User: The target is ribosomal RNA small subunit methyltransferase G from Sphingomonas: MTEDEARDWVSQHFGDDGLAAMRQLVEIVTAESAQQNLVAPSTLSAMWTRHVVDSAQLLMLASKDAGVWLDIGSGAGFPGLVIAALTDRPVCLVEPRRRRADFLVQAAEAMGVGERVTVKCARIEDVLVDARIISARAVASLDSLFAWGAKCASSATCWILPKGRTALADVAAAQLAWDGVFHVEHSITDPDSLIVLASGVTRR

The starting binder is a nanobody of 116 residues: EVQLVESGGGLVQPGRSLTLSCAASGFTVGDYVMGWYRQAPGKQRELVAAIHKTVTFYADSVKGRFTISRDNAKNSIYLQMNSLRPEDTALYYCAAGPDPFQPAYWGQGTQVTVSS

Predicted starting complex, target first:
Amino acid sequence: MTEDEARDWVSQHFGDDGLAAMRQLVEIVTAESAQQNLVAPSTLSAMWTRHVVDSAQLLMLASKDAGVWLDIGSGAGFPGLVIAALTDRPVCLVEPRRRRADFLVQAAEAMGVGERVTVKCARIEDVLVDARIISARAVASLDSLFAWGAKCASSATCWILPKGRTALADVAAAQLAWDGVFHVEHSITDPDSLIVLASGVTRR
Amino acid sequence: EVQLVESGGGLVQPGRSLTLSCAASGFTVGDYVMGWYRQAPGKQRELVAAIHKTVTFYADSVKGRFTISRDNAKNSIYLQMNSLRPEDTALYYCAAGPDPFQPAYWGQGTQVTVSS
Repeated sequence: MTEDEARDWVSQHFGDDGLAAMRQLVEIVTAESAQQNLVAPSTLSAMWTRHVVDSAQLLMLASKDAGVWLDIGSGAGFPGLVIAALTDRPVCLVEPRRRRADFLVQAAEAMGVGERVTVKCARIEDVLVDARIISARAVASLDSLFAWGAKCASSATCWILPKGRTALADVAAAQLAWDGVFHVEHSITDPDSLIVLASGVTRR
Repeated sequence: EVQLVESGGGLVQPGRSLTLSCAASGFTVGDYVMGWYRQAPGKQRELVAAIHKTVTFYADSVKGRFTISRDNAKNSIYLQMNSLRPEDTALYYCAAGPDPFQPAYWGQGTQVTVSS
């Protein structure tokens, strides 16, 4: 997927308003990246593919209800700020690093979504939120994510977890300690990447 | 020595079904990501389906029509292909590896031709 194709994809699925919101987010993240390491420098020339569409595609896999979307380890706001800008649902961003958490607050306000976004400057183990969707982009093993986010999850919670080429093995490893319904879907941004969907996740 | 031997290919009419088999030796099929791949003339080889333990993946073009399965007692995997279409015509390969995008071991392939 090229950068032009990624922008076209956003316009097609989310309209001109969605495209404008994502352009604003790219500008905000790019400007702040001059002052702190928000994204890998090699991805600055591919922001629309590597971050925007890579995040927005998760909305194609998610329920459309109004339940809280919890994003673990939000960092630069991917996927969390993308989700907040492209839907009306409440979003909770968990980021333990104060400088990054402050950035997320400021970015959400600048994008006009501050009333729907809650930023928790904390470790996920210390957060209590009733989440309908839990996302995390490549921050830890599935076993660790399930353990850390367990008190934020219920039987209604769907986990949407971008993984790389090893997703099938990652799920098999997690199933040693965790029961649940697991699905694997293809990523539209990377032909060698898979996305893990999990529900009903409970410790064996 | 690792070997993967595919069988079950052939000529079938559109709308019919076919089952491919892949017998493995030299390793246990449950220890690797196993996959079915296909290559049509003039095209790149593509992943069709993969299995590891109980976790499966399917390409969008075959979802709902194809089913991958594993039989540990026979050390084999299978591909049940239903509602076959002319565009399913390809050489079908079985492969094994640590992930479905860089298989370490390949079979020699079995031809599937869907034609009236």

How does it sit on the target?

Model: All the structures and binding effects here are computed, not measured. Numbering runs sequentially along each chain and follows no antibody scheme.

The binder's CDR2 loop lies against a target helix, with H52, K53 and V55 covering target L168, A169, V171 and A172, and T54 hydrogen bonding to target Q175. Binder F57 rests on neighbouring strands, where framework K63 forms a salt bridge with target E185. In CDR3, D99, F101 and Q102 gather around R165 in a target loop.

User: Each trial mutates the best design so far, the parent. Would V55L be expected to raise or lower binding?

Model: Lower it, most likely. Binder V55 sits against L168 and V171 of the target helix, and the leucine variant cannot be placed reliably. Leucine is also hydrophobic, but its longer reach may fit poorly here.

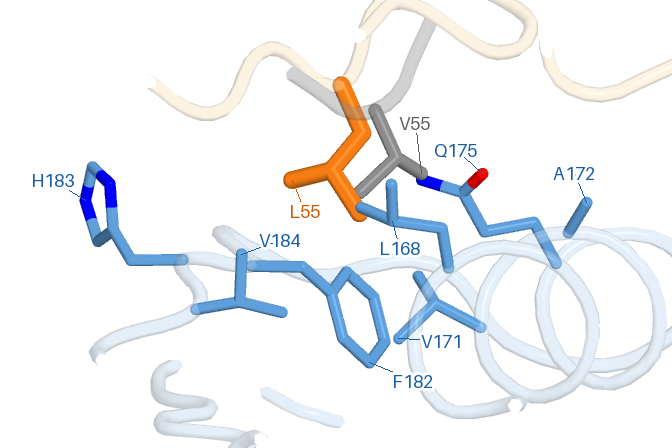
V55L beside target L168 and V171, with the old side chain gray, the new one orange and target residues blue. Each close-up shows one of several predicted models, with close polar atoms joined by dashes; the description keeps to bonds found in a majority of the models.

User: Should I expect F57Q to leave binding intact, or change it?

Model: Expect a change for the worse. The binder's ring spans V184, E185, H186 and L194 on the target strands. With glutamine the binding geometry is uncertain, plausibly because a flexible amide cannot replace that broad nonpolar face.

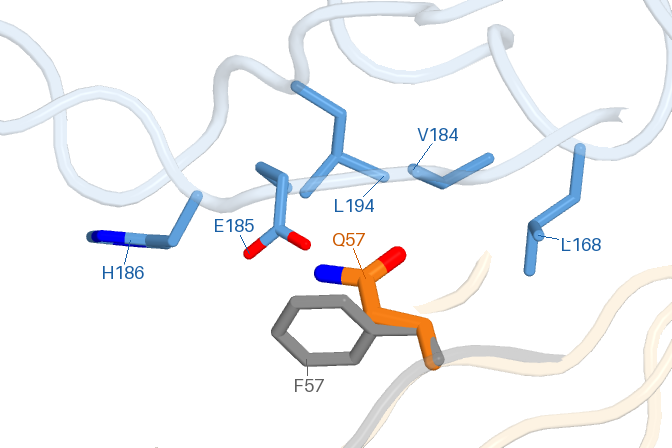
F57Q laid onto the parent's pose, with target L168, V184, E185, H186 and L194.

User: Does F101I make the binder stick better?

Model: No, predicted binding is worse. Binder F101 nestles among target R165, P191, D192 and L194. No dependable arrangement emerges with isoleucine, which suggests that hydrophobicity alone is not enough.

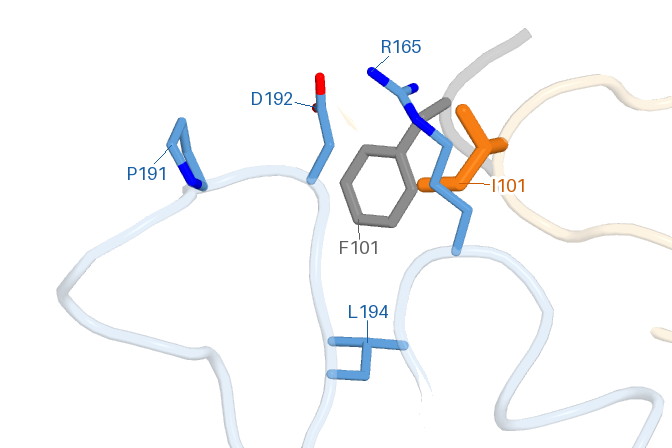
F101I among target R165, P191, D192 and L194.

User: After F101Q, does the binder attach better than before?

Model: No, it is predicted to attach less well, and its placement is unclear. Glutamine could in principle hydrogen bond to target R165 or D192, but it gives up the ring that lies against them and L194.

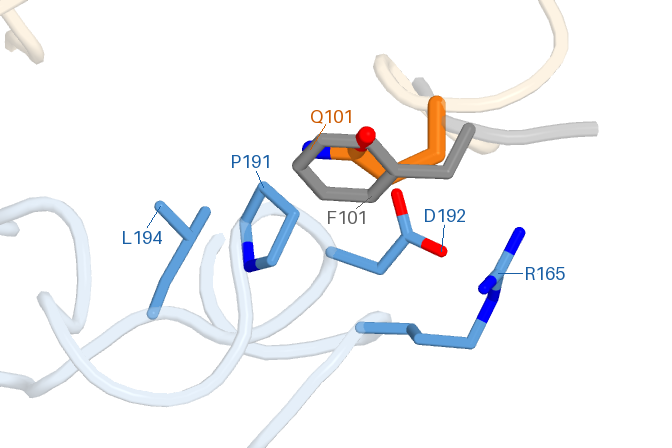
F101Q with target R165, P191, D192 and L194.

User: Is binding enhanced by V33I?

Model: No, it is predicted to be diminished. V33, in the binder's CDR1, only grazes target L168, and the variant has no trustworthy docked position. So faint a contact does not explain the loss.

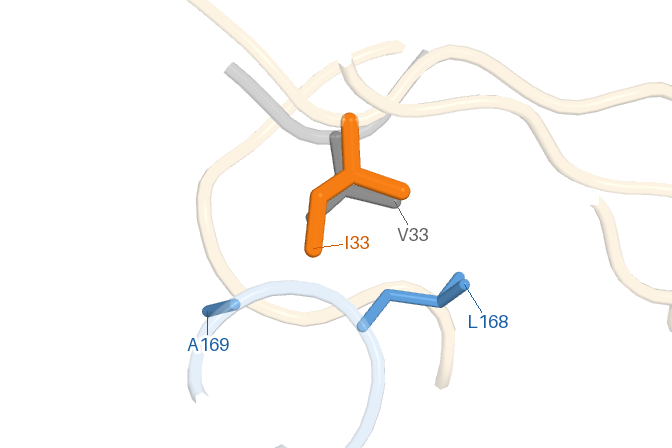
V33I near target L168 and A169.

User: Relative to the parent, would Q102E raise or lower binding?

Model: Lower it, by the prediction. Binder Q102 leans on target R165, so glutamate might seem a natural salt bridge partner. Yet the variant finds no well-defined fit, and the parent's contact does not reveal why.

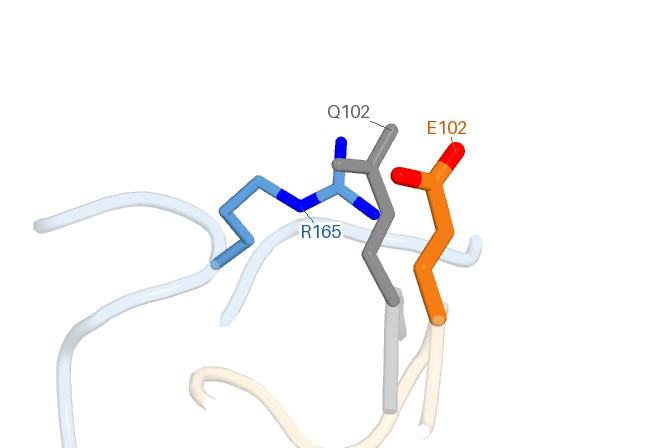
Q102E beside target R165.

User: Would D99E leave binding intact?

Model: It is expected to weaken it. Binder D99 lies against target R165 and forms a salt bridge with it. Glutamate keeps the charge but adds a methylene, which may misplace the carboxylate, though the modelled complex is too uncertain to tell.

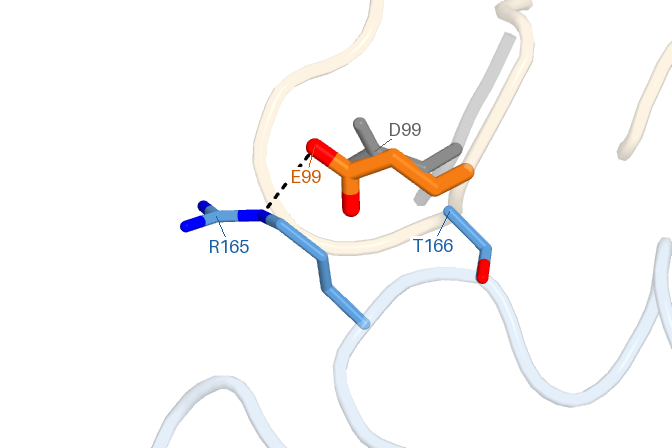
D99E near target R165 and T166.

User: Does V55A help the binder stick?

Model: No, computed binding worsens, with no clear binding mode. Alanine lacks valine's two methyl groups and probably falls short of target L168 and V171.

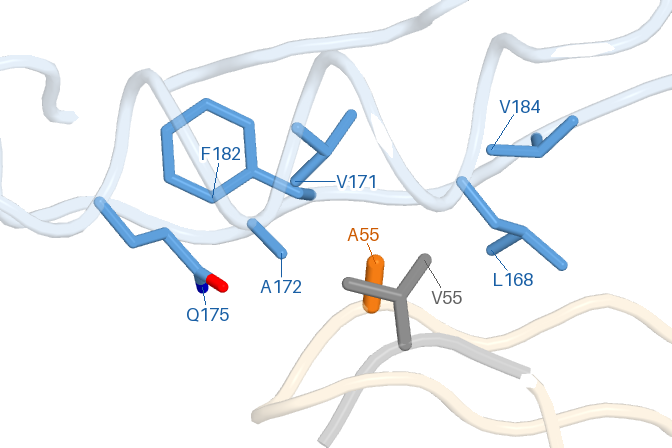
V55A facing target L168, V171 and A172.

User: Does the binder attach better with F101W?

Model: No, less well in the prediction, and where it sits is unresolved. Tryptophan remains aromatic but may be too bulky for the space by target R165, P191, D192 and L194. Together with isoleucine and glutamine, this suggests that both phenylalanine's shape and its size matter.

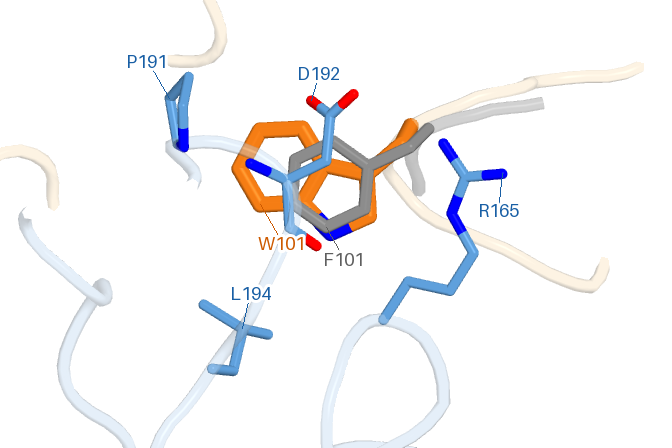
F101W amid target R165, P191, D192 and L194.

User: Does P100V enhance binding?

Model: No, modelled binding is diminished. Binder P100 only brushes target R165 and L168, and the variant's contacts cannot be assigned with confidence. Proline restricts the backbone, so it may hold CDR3 in shape for its neighbours D99 and F101.

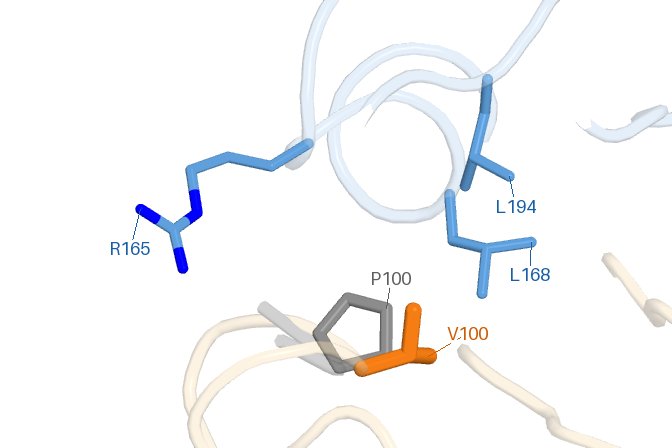
P100V near target R165, L168 and L194.

User: Would V55W be expected to raise or lower binding?

Model: Lower it, most likely. The variant settles into no convincing position, perhaps because an indole is too large for valine's place against target L168 and V171. The starting design is still the parent.

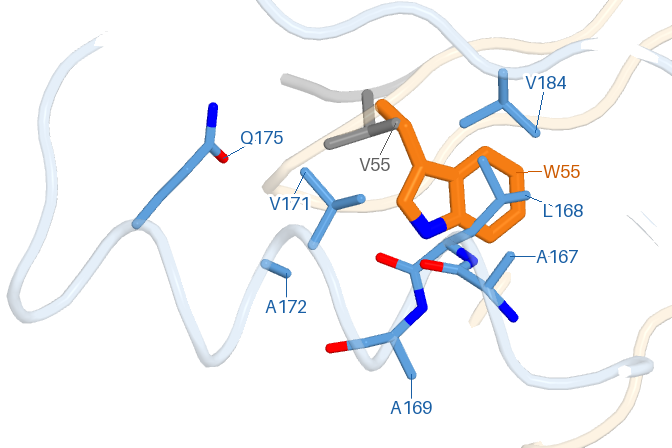
V55W laid onto the parent's pose, by target L168, V171, A172 and Q175.

User: Should I expect Q102R to leave binding intact, or change it?

Model: Expect a large change for the better, making this variant the parent. Like glutamine, the binder's new arginine rests against target R165, now bringing two positive charges close together. Arginines can stack their flat guanidinium groups despite the repulsion, which might explain why arginine fares better than glutamate here. That is an inference, and the contacts alone do not account for so large a gain.

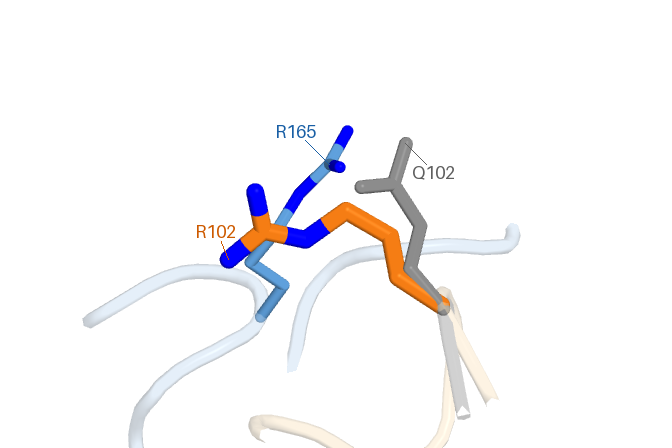
Q102R beside target R165.

User: Does adding V29L make the binder stick better?

Model: Yes, predicted binding improves, and the mutation is carried forward. Neither side chain at this CDR1 position keeps a consistent contact with the target, but binder F57 now also reaches target L168. The effect is presumably indirect, perhaps through better packing within the nanobody.

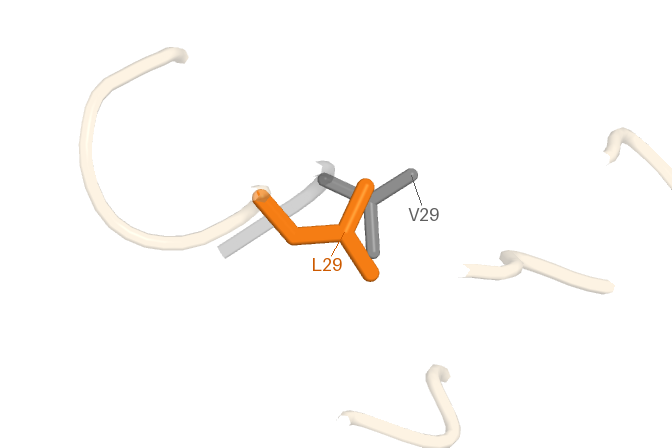
V29L, with no target residue close enough to be drawn.

User: After H52Y, does the binder attach better?

Model: Yes, it is predicted to, and H52Y joins the parent. Histidine in this CDR2 position covers target L168 and A169, while tyrosine keeps both and adds A172. The larger ring seems to suit the helix face left open by those small alanines. Elsewhere, binder D60 gains a hydrogen bond to target H186.

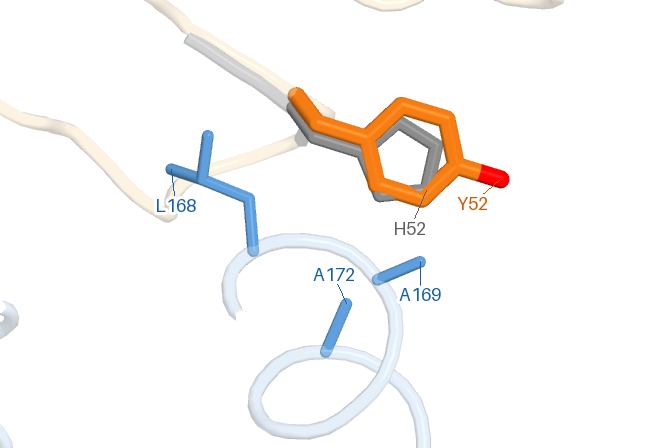
H52Y against target L168, A169 and A172.

User: Is binding enhanced by T56I?

Model: No, it is computed to be essentially unaltered, so the parent stays. In CDR2, threonine skims target L168 and V184, and isoleucine skims only V184. Binder T54 gains a hydrogen bond to target Q175, while binder F57 loses target L168 and binder D60 loses its bond to target H186. These shifts may roughly cancel.

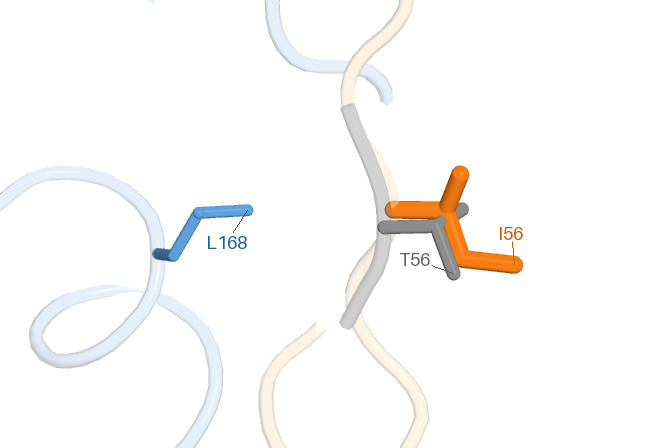
T56I near target L168.

User: Relative to this parent, would V55M raise or lower binding?

Model: Lower it sharply, the prediction says. Valine here contacts target L168, V171 and A172. Methionine trades A172 for target F182, and the hydrogen bond from binder D60 to target H186 disappears. The longer chain may nudge the binder out of position. With leucine, alanine and tryptophan also worse, the site seems sized for valine.

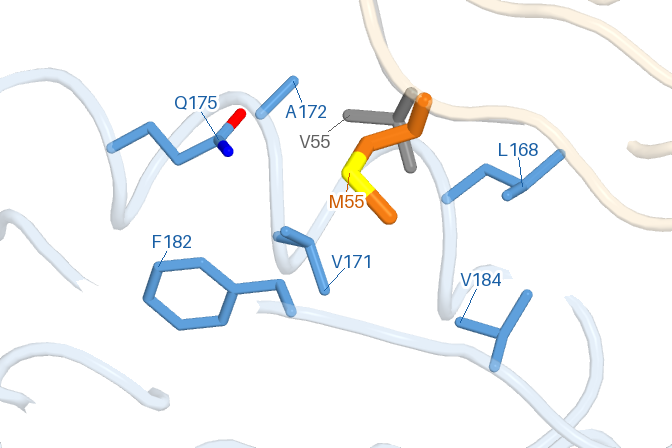
V55M with target L168, V171, A172 and F182.

User: Does P100M make the binder stick better?

Model: No, predicted binding is worse, so proline stays. Where proline lightly meets target R165 and L168, methionine reaches target L194, but binder F57 loses its contact with target L168. As with valine, the cost may lie in a less constrained CDR3 backbone.

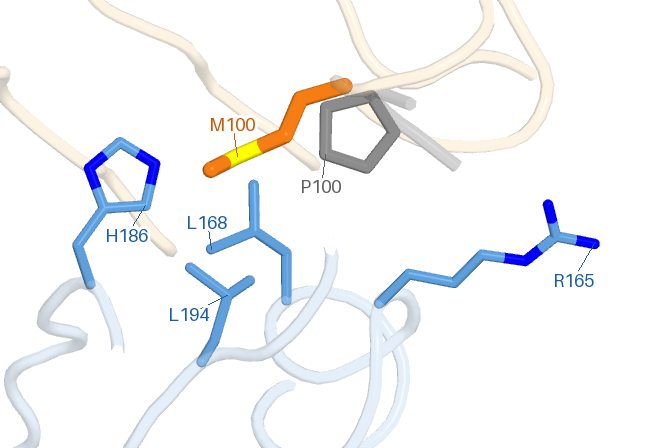
P100M near target R165, L168, H186 and L194.

User: Which design ranks best overall?

Model: V29L/H52Y/Q102R, which has a confidently modelled interface and is predicted to bind far better than the start. Its sequence is: EVQLVESGGGLVQPGRSLTLSCAASGFTLGDYVMGWYRQAPGKQRELVAAIYKTVTFYADSVKGRFTISRDNAKNSIYLQMNSLRPEDTALYYCAAGPDPFRPAYWGQGTQVTVSS

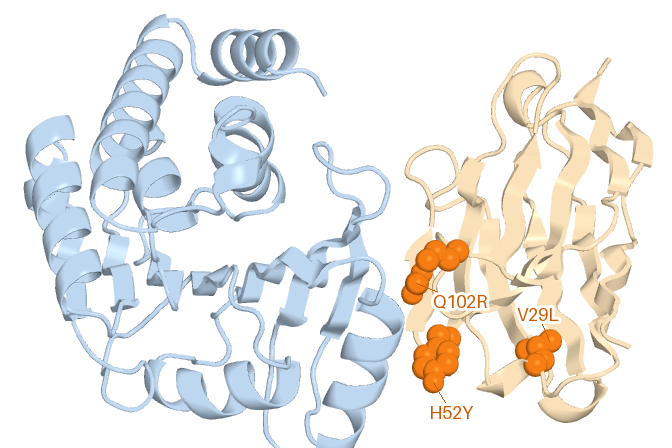
The whole complex, with the target pale blue, the binder pale orange and the V29L/H52Y/Q102R side chains as orange spheres.

User: What does this target want from a binder?

Model: The predictions favor closely fitted packing from CDR2. The target helix from L168 to A172 suits a tyrosine ring at binder position 52 and a compact valine at 55, while binder F57 bridges that helix and the strands. From the framework, K63 pairs with target E185 and D60 hydrogen bonds to target H186.

Around target R165, they favor a CDR3 with a short aspartate at 99, proline at 100, phenylalanine at 101 and arginine at 102. Leucine at binder position 29 appears to help indirectly, and 56 accepts threonine or isoleucine.

In the binder, they argue against resizing V55, lengthening V33 or D99, replacing P100, or exchanging F57 or F101 for the side chains tried here. They also caution against choosing by charge alone, since at 102, beside the target's arginine, glutamate is predicted to weaken binding and arginine to strengthen it greatly.